Student: What is the target, and which part of it matters here? My starting point is a minibinder of 74 residues.

Target sequence: MKKIIIIGAGAFSREVHWLIEEINNTKNEWEVLGFLDDNLENKGKIIHGKPVLGQIEELKFLSEDVYSIITIANGNVREKIVNKFKNRKYATLIHPNVSIHSSNSIGEGTIICSGNIITVDVNIGKHVIVNLSCTIGHDAVINDYVTIFPGVNISGGVHVGKNSNIGTGSAILQYLKIGKNVTLGSLSNVIRDIPSDCTAVGNPAKVIKKYEK

Starting binder: MSEEEKMEAVMKRARKLIKKLKELKESGDDDDEEEIKELEEDLRKAYDELLTSIGLNSKEAEEVMKEAKEVLDS

This is the structural model for those sequences.
Amino acid sequence: MKKIIIIGAGAFSREVHWLIEEINNTKNEWEVLGFLDDNLENKGKIIHGKPVLGQIEELKFLSEDVYSIITIANGNVREKIVNKFKNRKYATLIHPNVSIHSSNSIGEGTIICSGNIITVDVNIGKHVIVNLSCTIGHDAVINDYVTIFPGVNISGGVHVGKNSNIGTGSAILQYLKIGKNVTLGSLSNVIRDIPSDCTAVGNPAKVIKKYEK
Amino acid sequence: MSEEEKMEAVMKRARKLIKKLKELKESGDDDDEEEIKELEEDLRKAYDELLTSIGLNSKEAEEVMKEAKEVLDS
């Protein structure tokens, strides 16, 4: 069995631990060693039968055999951790009920939760989170460190830029481009391209805030 | 074998590795570079066992882990 440490000790980390248990039910693949979390009050706590071992800095001293998985929802935070610990091995975790056609590519460190339907010729980058019950259409490109919240419908040919957050229940019309570092509010209906570095919300989705440089 | 006996064995192994690594790093001999890398990975494996087993509740194990960090950082 491969050894794995879960980075983060919040609610989603508990769901990812359960995801690993589900993978192990079909193929006994992973030995969960515990969690790492920077909140010192969490050290030594037992979460679903596994300990919080210490802070994320512990990665610096662990053997190369230990895999990591980052469960922190903020993609910019995941990117900072990966940049700090570049030589670590990261798991790719895909729920057993998600079928992956061979034409698709899934990057290292990505988490694909239960109930997702991903069609063909899809490119999903590194350290992406695809949460529960999304659809991702043909030829879609989901760039690195994107976070897709539950119930999102991404139509065919859609491109989502790096570090963007796609809020719960949103729908994106085919062949549109979502820029980098975009926050799309929950239940948004995207019918036009969304530029980089902004927040967009609504039906139809509209930019309500542009981030300053 | 008890968990205490296993922990003591891991600490003994870690201490030997720490001592050897300190000696090799102090000498600065370039011919030792591959040996240092191998011993460092062995020490990291011992660190994994200390961190994930019962090391959080043992002052002695915490001291060994602290020394291991210092050597691995040097």

Tutor: It is a bacterial transferase hexapeptide repeat protein from Fusobacterium. The site includes the target's helical Glu58, Lys60 and Phe61, the loop from Leu62 to Val66, and Leu33 and Leu53 in other loops. All structures and binding changes here are computed by a model, not measured.

Student: The first mutant is Glu41→Asp + Asp48→Asn, in binder helix 2. Glu41 rests on target Ser63 and Glu64, and Asp48 touches target Leu62 and hydrogen-bonds to Ser63. What happens to complex formation?

Tutor: It is predicted to be about unaffected, so the start remains the working design. Asp41 has no stable contact, and Asn48 only grazes the target. Shedding negative charge near the target's acidic loop may offset the lost hydrogen bonds.

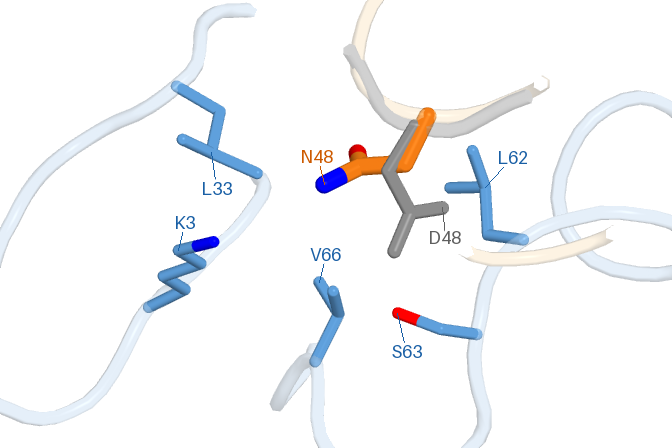
Asp48→Asn near target Lys3, Leu33, Leu62, Ser63 and Val66, with the old side chain gray, the new one orange and the target blue. Here and below, any dashes link polar atoms that lie close in one sampled model; some don't hold up in repeat predictions, and the text doesn't count them.

Student: Binder Leu72, in helix 3, lies against target Phe61. With Leu72→Ala as the only difference, would binding stay the same?

Tutor: No, it is predicted to fall sharply, and the model cannot place the binder reliably. A lone methyl group probably covers too little of the aromatic ring.

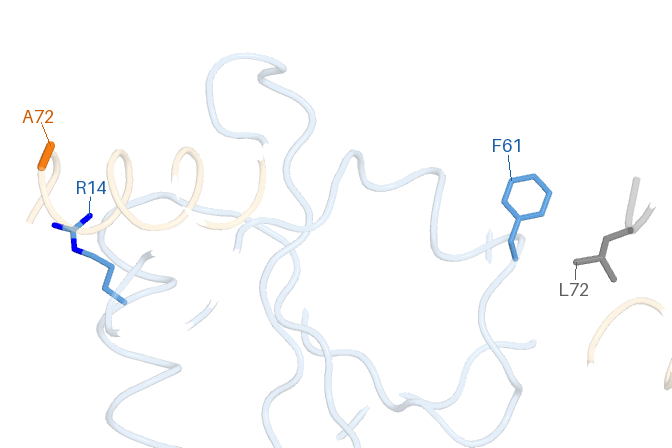
Leu72→Ala overlaid on the earlier pose, with target Arg14 and Phe61.

Student: True or false: Leu72→Asn, at that same contact with target Phe61, would cost binding.

Tutor: True, the predicted loss is large, again without a dependable pose. Asparagine is near leucine in size but polar, so the two mutants suggest this position needs nonpolar bulk.

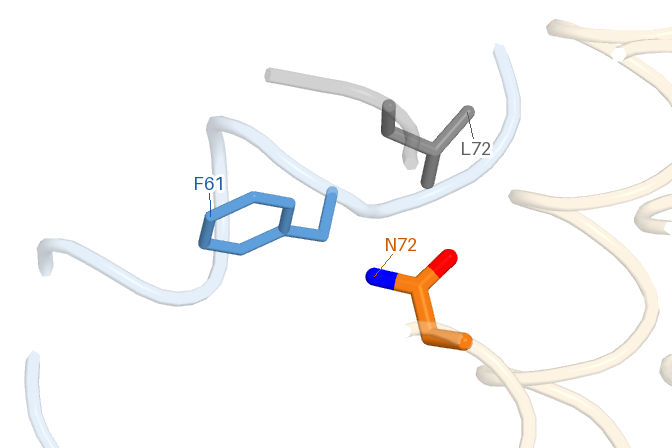
Leu72→Asn overlaid on the earlier pose, with target Phe61.

Student: Binder Glu41 hydrogen-bonds to the backbone of target Glu64. Binder Lys69, in helix 3, forms a salt bridge with target Glu58 and touches Phe61. Gain, loss or no change from Glu41→Phe + Lys69→Met?

Tutor: A large predicted loss, with the binder's placement uncertain. Both swaps remove a polar partner for the target, and either could be responsible.

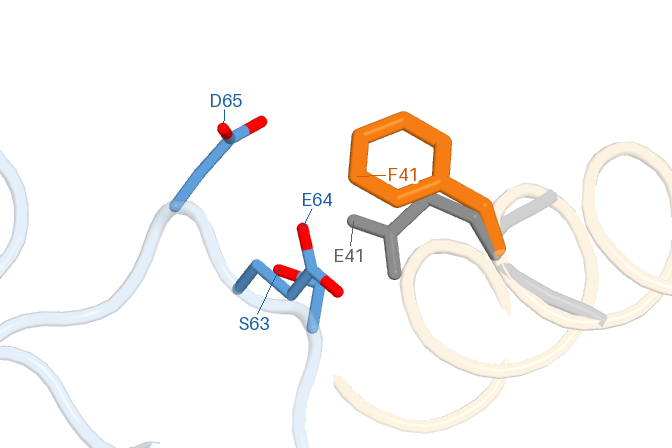
Glu41→Phe overlaid on the earlier pose, with target Ser63, Glu64 and Asp65.

Student: Binder Tyr47, in helix 2, hydrogen-bonds to target Glu58 and sits against Phe61 and Leu62. Would Tyr47→His outcompete the working design?

Tutor: No, it is predicted to lose, and no convincing pose emerges. Histidine is shorter and more polar, so it may neither reach the carboxylate nor cover the hydrophobic pair as well.

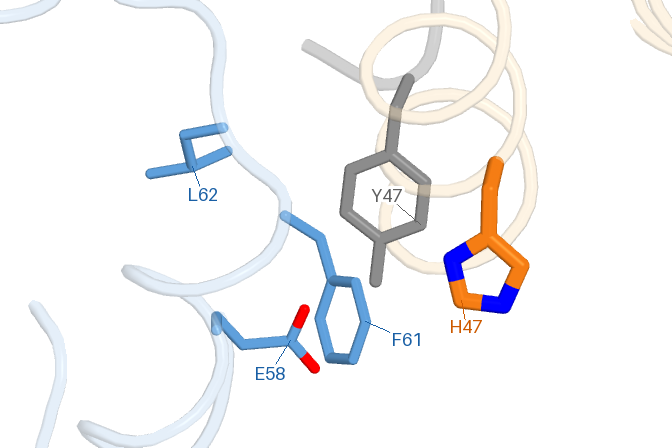
Tyr47→His overlaid on the earlier pose, with target Glu58, Phe61 and Leu62.

Student: Take Lys69→Arg alone, where the lysine contacts target Glu58 and Phe61. Is it affinity-enhancing, affinity-reducing or affinity-neutral?

Tutor: Strongly affinity-enhancing in the prediction, and it becomes the working design. Arg69 still touches Phe61, but the salt bridge is gone, so the contacts don't explain the gain. Perhaps its flat, charged guanidinium group suits the aromatic ring better.

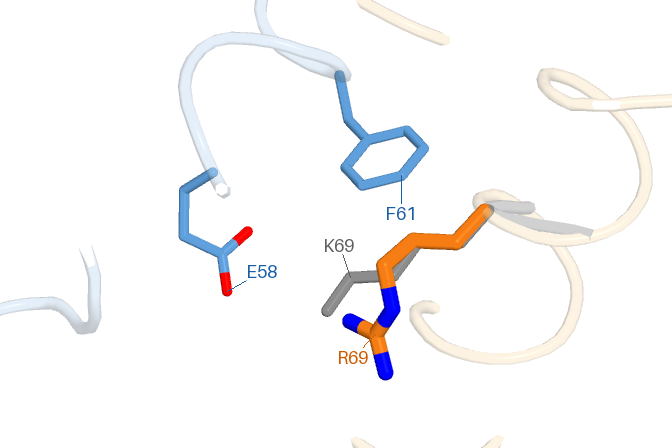
Lys69→Arg beside target Glu58 and Phe61.

Student: Binder Tyr47 contacts target Glu58, Phe61 and Leu62, and Arg69 lies on Phe61. How does Tyr47→His + Arg69→Trp affect complex formation?

Tutor: It is predicted to be strongly disfavoured, with no trustworthy pose. His47 was already unfavourable alone, so the tryptophan's share is unclear.

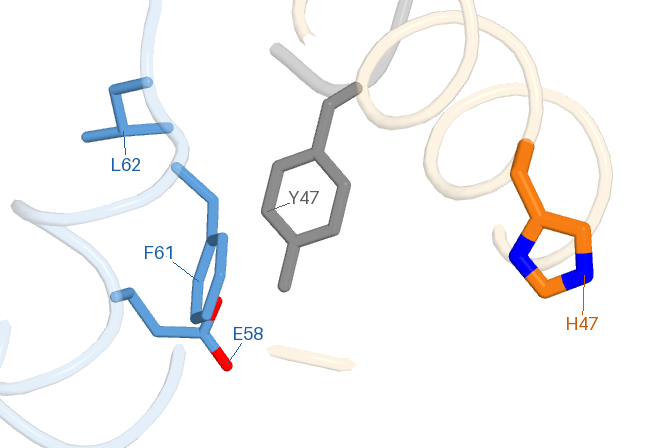
Tyr47→His overlaid on the earlier pose, with target Glu58, Phe61 and Leu62.

Student: Binder Leu51, a turn beyond Tyr47 and its bond to target Glu58, touches target Leu53 and Glu58. Would binding stay the same with Tyr47→Met + Leu51→Phe?

Tutor: No, a steep drop is predicted, and the binder's position is unresolved. Methionine lacks the ring and hydroxyl, while phenylalanine may crowd its neighbours. Their effects can't be separated.

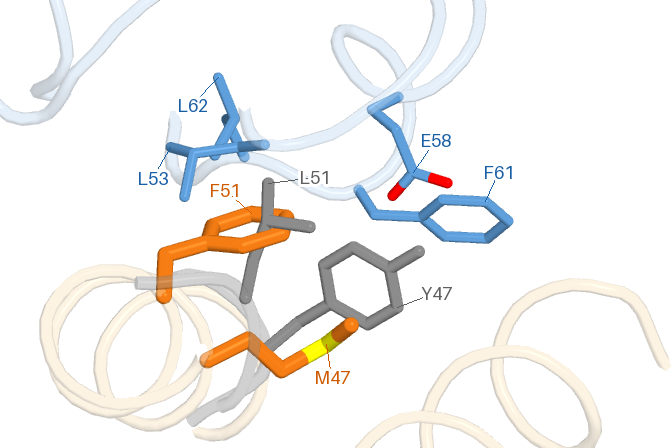
Tyr47→Met + Leu51→Phe with target Leu53, Glu58, Phe61 and Leu62.

Student: Binder Asp31, in helix 2, has no lasting contact with the target. True or false: Asp31→Gly would cost binding.

Tutor: False, predicted binding is retained, and the working design keeps its aspartate. Gly31 makes no steady contact either, so the position probably lies too far from the site to matter.

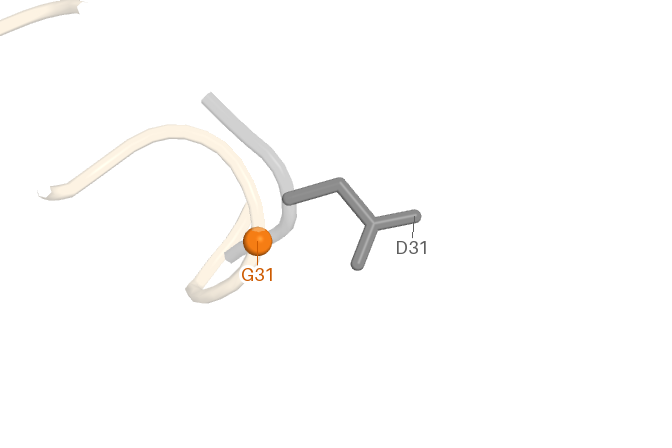
Asp31→Gly, with no target residue close enough to draw.

Student: Binder Asp48 touches target Leu62 and hydrogen-bonds to both the side chain and backbone of Ser63. Gain, loss or no change from Asp48→Thr?

Tutor: A predicted gain, and it joins Arg69 in the working design. Thr48 keeps the Leu62 contact and the backbone bond. Binder Glu41 now hydrogen-bonds to target Ser63, while binder Arg44 loses its packing there and binder Lys45 loses its salt bridge to target Asp65. Threonine's methyl group may suit the leucine. Removing the charge may not be enough, since the Asn48 mutant showed no gain, though it carried another swap.

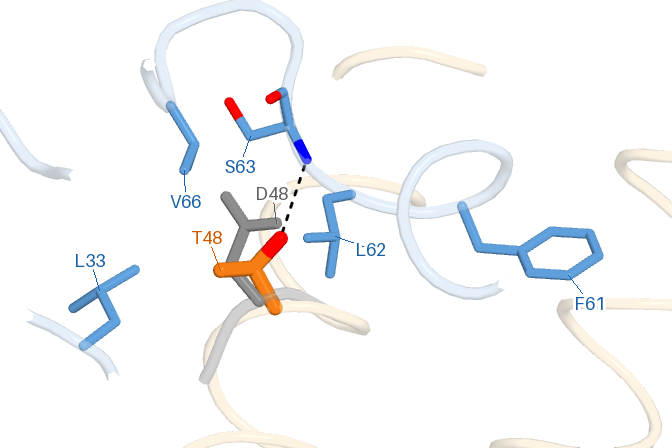
Asp48→Thr with target Leu33, Phe61, Leu62, Ser63 and Val66.

Student: Binder Tyr47 and Leu51 both touch target Glu58, with the tyrosine also on Phe61 and Leu62 and the leucine on Leu53. Would Tyr47→Leu + Leu51→Trp outcompete the working design?

Tutor: No, it is predicted to lose by a wide margin. Leu47 touches only Phe61, while Trp51 keeps the leucine's contacts and adds Leu62. Binder Arg44 and Arg69 gain salt bridges to target Glu64 and Glu58, respectively. These additions may not make up for the tyrosine, though the tryptophan's bulk could also be at fault.

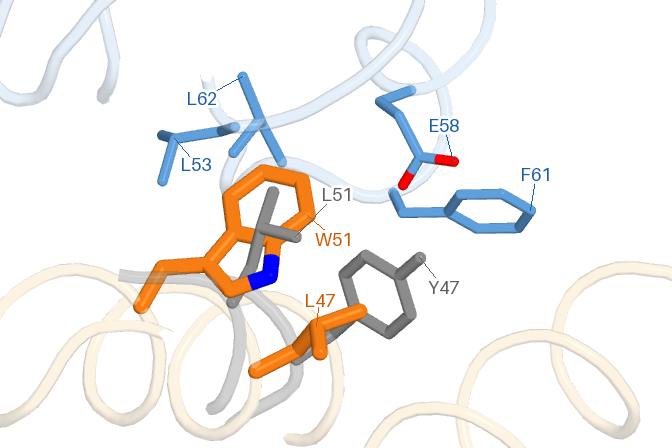
Tyr47→Leu + Leu51→Trp with target Leu53, Glu58, Phe61 and Leu62.

Student: Binder Glu41 hydrogen-bonds to target Ser63 and the Glu64 backbone, but sits near the like charges of Glu64 and Asp65. How would you categorise the effect of Glu41→Leu on affinity?

Tutor: As affinity-reducing in the model. Leu41 only rests on Glu64. The hydrogen bonds seem to outweigh the repulsion here, or leucine may simply suit this polar loop poorly, since the earlier Asp41 mutant lost contact without a net penalty.

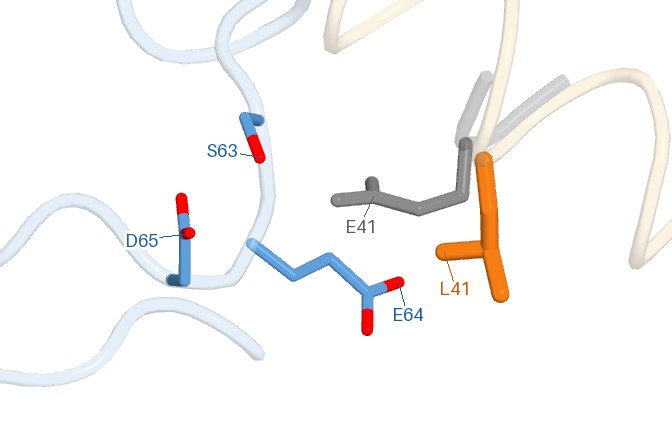
Glu41→Leu beside target Ser63, Glu64 and Asp65.

Student: Binder Val10, in helix 1, has no steady target contact, and Thr52, in helix 2, touches target Leu33 and Leu53. What does Val10→Ala + Thr52→Val do to complex formation?

Tutor: It is predicted to be favoured, and both swaps enter the working design. Ala10 stays off the interface, and Val52 touches just Leu33. Exchanging a hydroxyl for a methyl may suit that leucine, but alanine could help helix 1 form, so neither swap can take the credit alone.

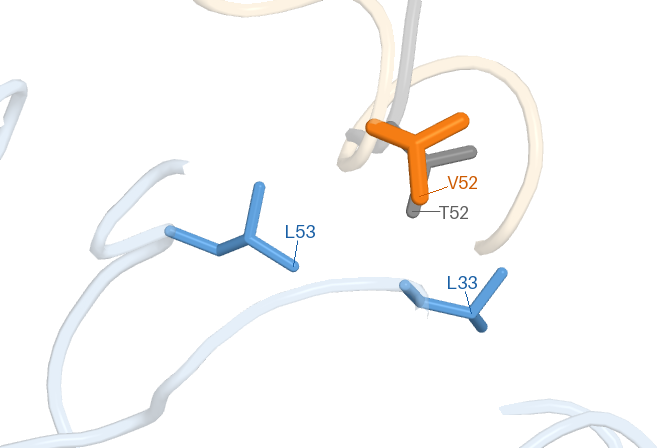
Thr52→Val beside target Leu33 and Leu53.

Student: Binder Arg44, in helix 2, hydrogen-bonds to the backbone of target Lys60 and lies along Phe61 and Leu62. Tyr47 still bonds to target Glu58. Would Arg44→Phe + Tyr47→Phe leave binding the same?

Tutor: No, it is predicted to decrease greatly, leaving the pose in doubt. Neither new side chain can donate a hydrogen bond, which suggests hydrophobic contact alone is not enough at one or both positions.

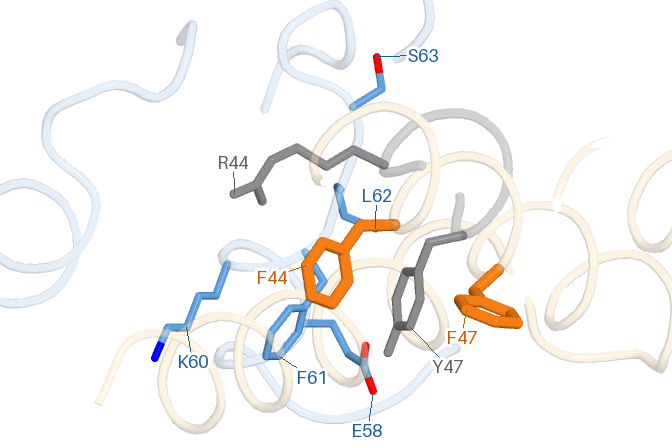
Arg44→Phe + Tyr47→Phe overlaid on the earlier pose, with target Glu58, Lys60, Phe61, Leu62 and Ser63.

Student: Binder Asp32, in helix 2, makes no stable target contact. Asp73, in helix 3, forms a salt bridge with target Lys60 and touches Phe61. True or false: Asp32→Gln + Asp73→Leu would cost binding.

Tutor: True, much of the predicted binding is lost. The binder adopts a different pose, where neither new residue holds a contact. Losing the salt bridge is the likelier cause, though that swap isn't isolated.

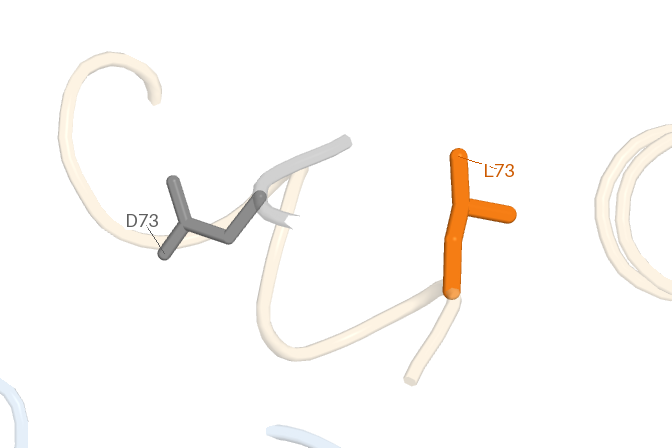
Asp73→Leu with the old binder overlaid on the mutant's pose and no target residue close enough to draw.

Student: Binder Lys45, in helix 2, only brushes target Ser63 and Asp65, while Arg69 lies on target Phe61. Gain, loss or no change from Lys45→His + Arg69→Met?

Tutor: A large predicted loss. His45 hydrogen-bonds to Ser63 and Met69 still touches Phe61, but binder Glu41 loses its packing on Ser63 and binder Arg44 its bond to the target Lys60 backbone. Histidine may disturb those neighbours, or methionine may be a poor substitute for the guanidinium group.

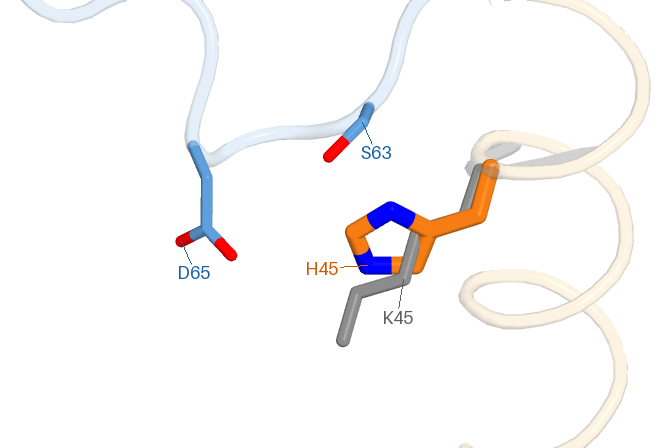
Lys45→His beside target Ser63 and Asp65.

Student: Which design is best overall?

Tutor: The one carrying Val10→Ala + Asp48→Thr + Thr52→Val + Lys69→Arg. It has a confidently modelled interface and is predicted to bind far better than the start.

Final binder: MSEEEKMEAAMKRARKLIKKLKELKESGDDDDEEEIKELEEDLRKAYTELLVSIGLNSKEAEEVMKEAREVLDS

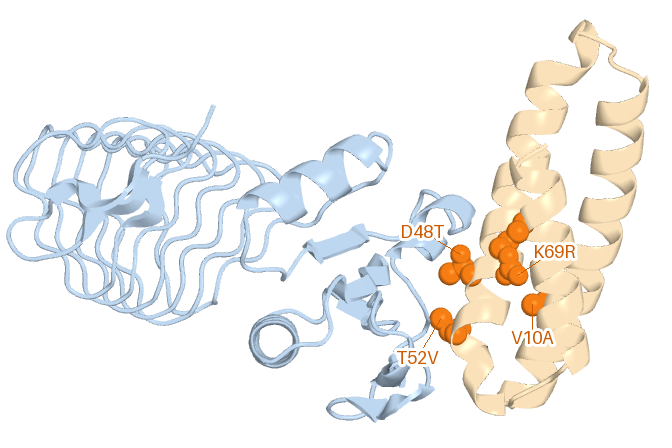
The final complex, with the target pale blue, the binder pale orange and the side chains that differ from the start as orange spheres.

Student: So what does this target want from a binder?

Tutor: The predictions favour surrounding target Phe61 with binder Arg44, Tyr47, Arg69, Leu72 and Asp73. Single swaps support nonpolar bulk at 72, arginine over lysine at 69, and tyrosine at 47, whose hydroxyl reaches target Glu58. Along the target's Leu62 to Glu64 loop, they favour hydrogen-bonding glutamate at binder position 41 and small, uncharged threonine at 48.

Paired swaps give less certain support to Arg44 and Asp73 as partners for target Lys60, and to the aliphatic Leu51 and Val52 against target Leu53 and Leu33. The predictions argue against shrinking Leu72 or making it polar, replacing Tyr47, and trading the hydrogen-bonding or charged side chains around Phe61 for purely hydrophobic ones.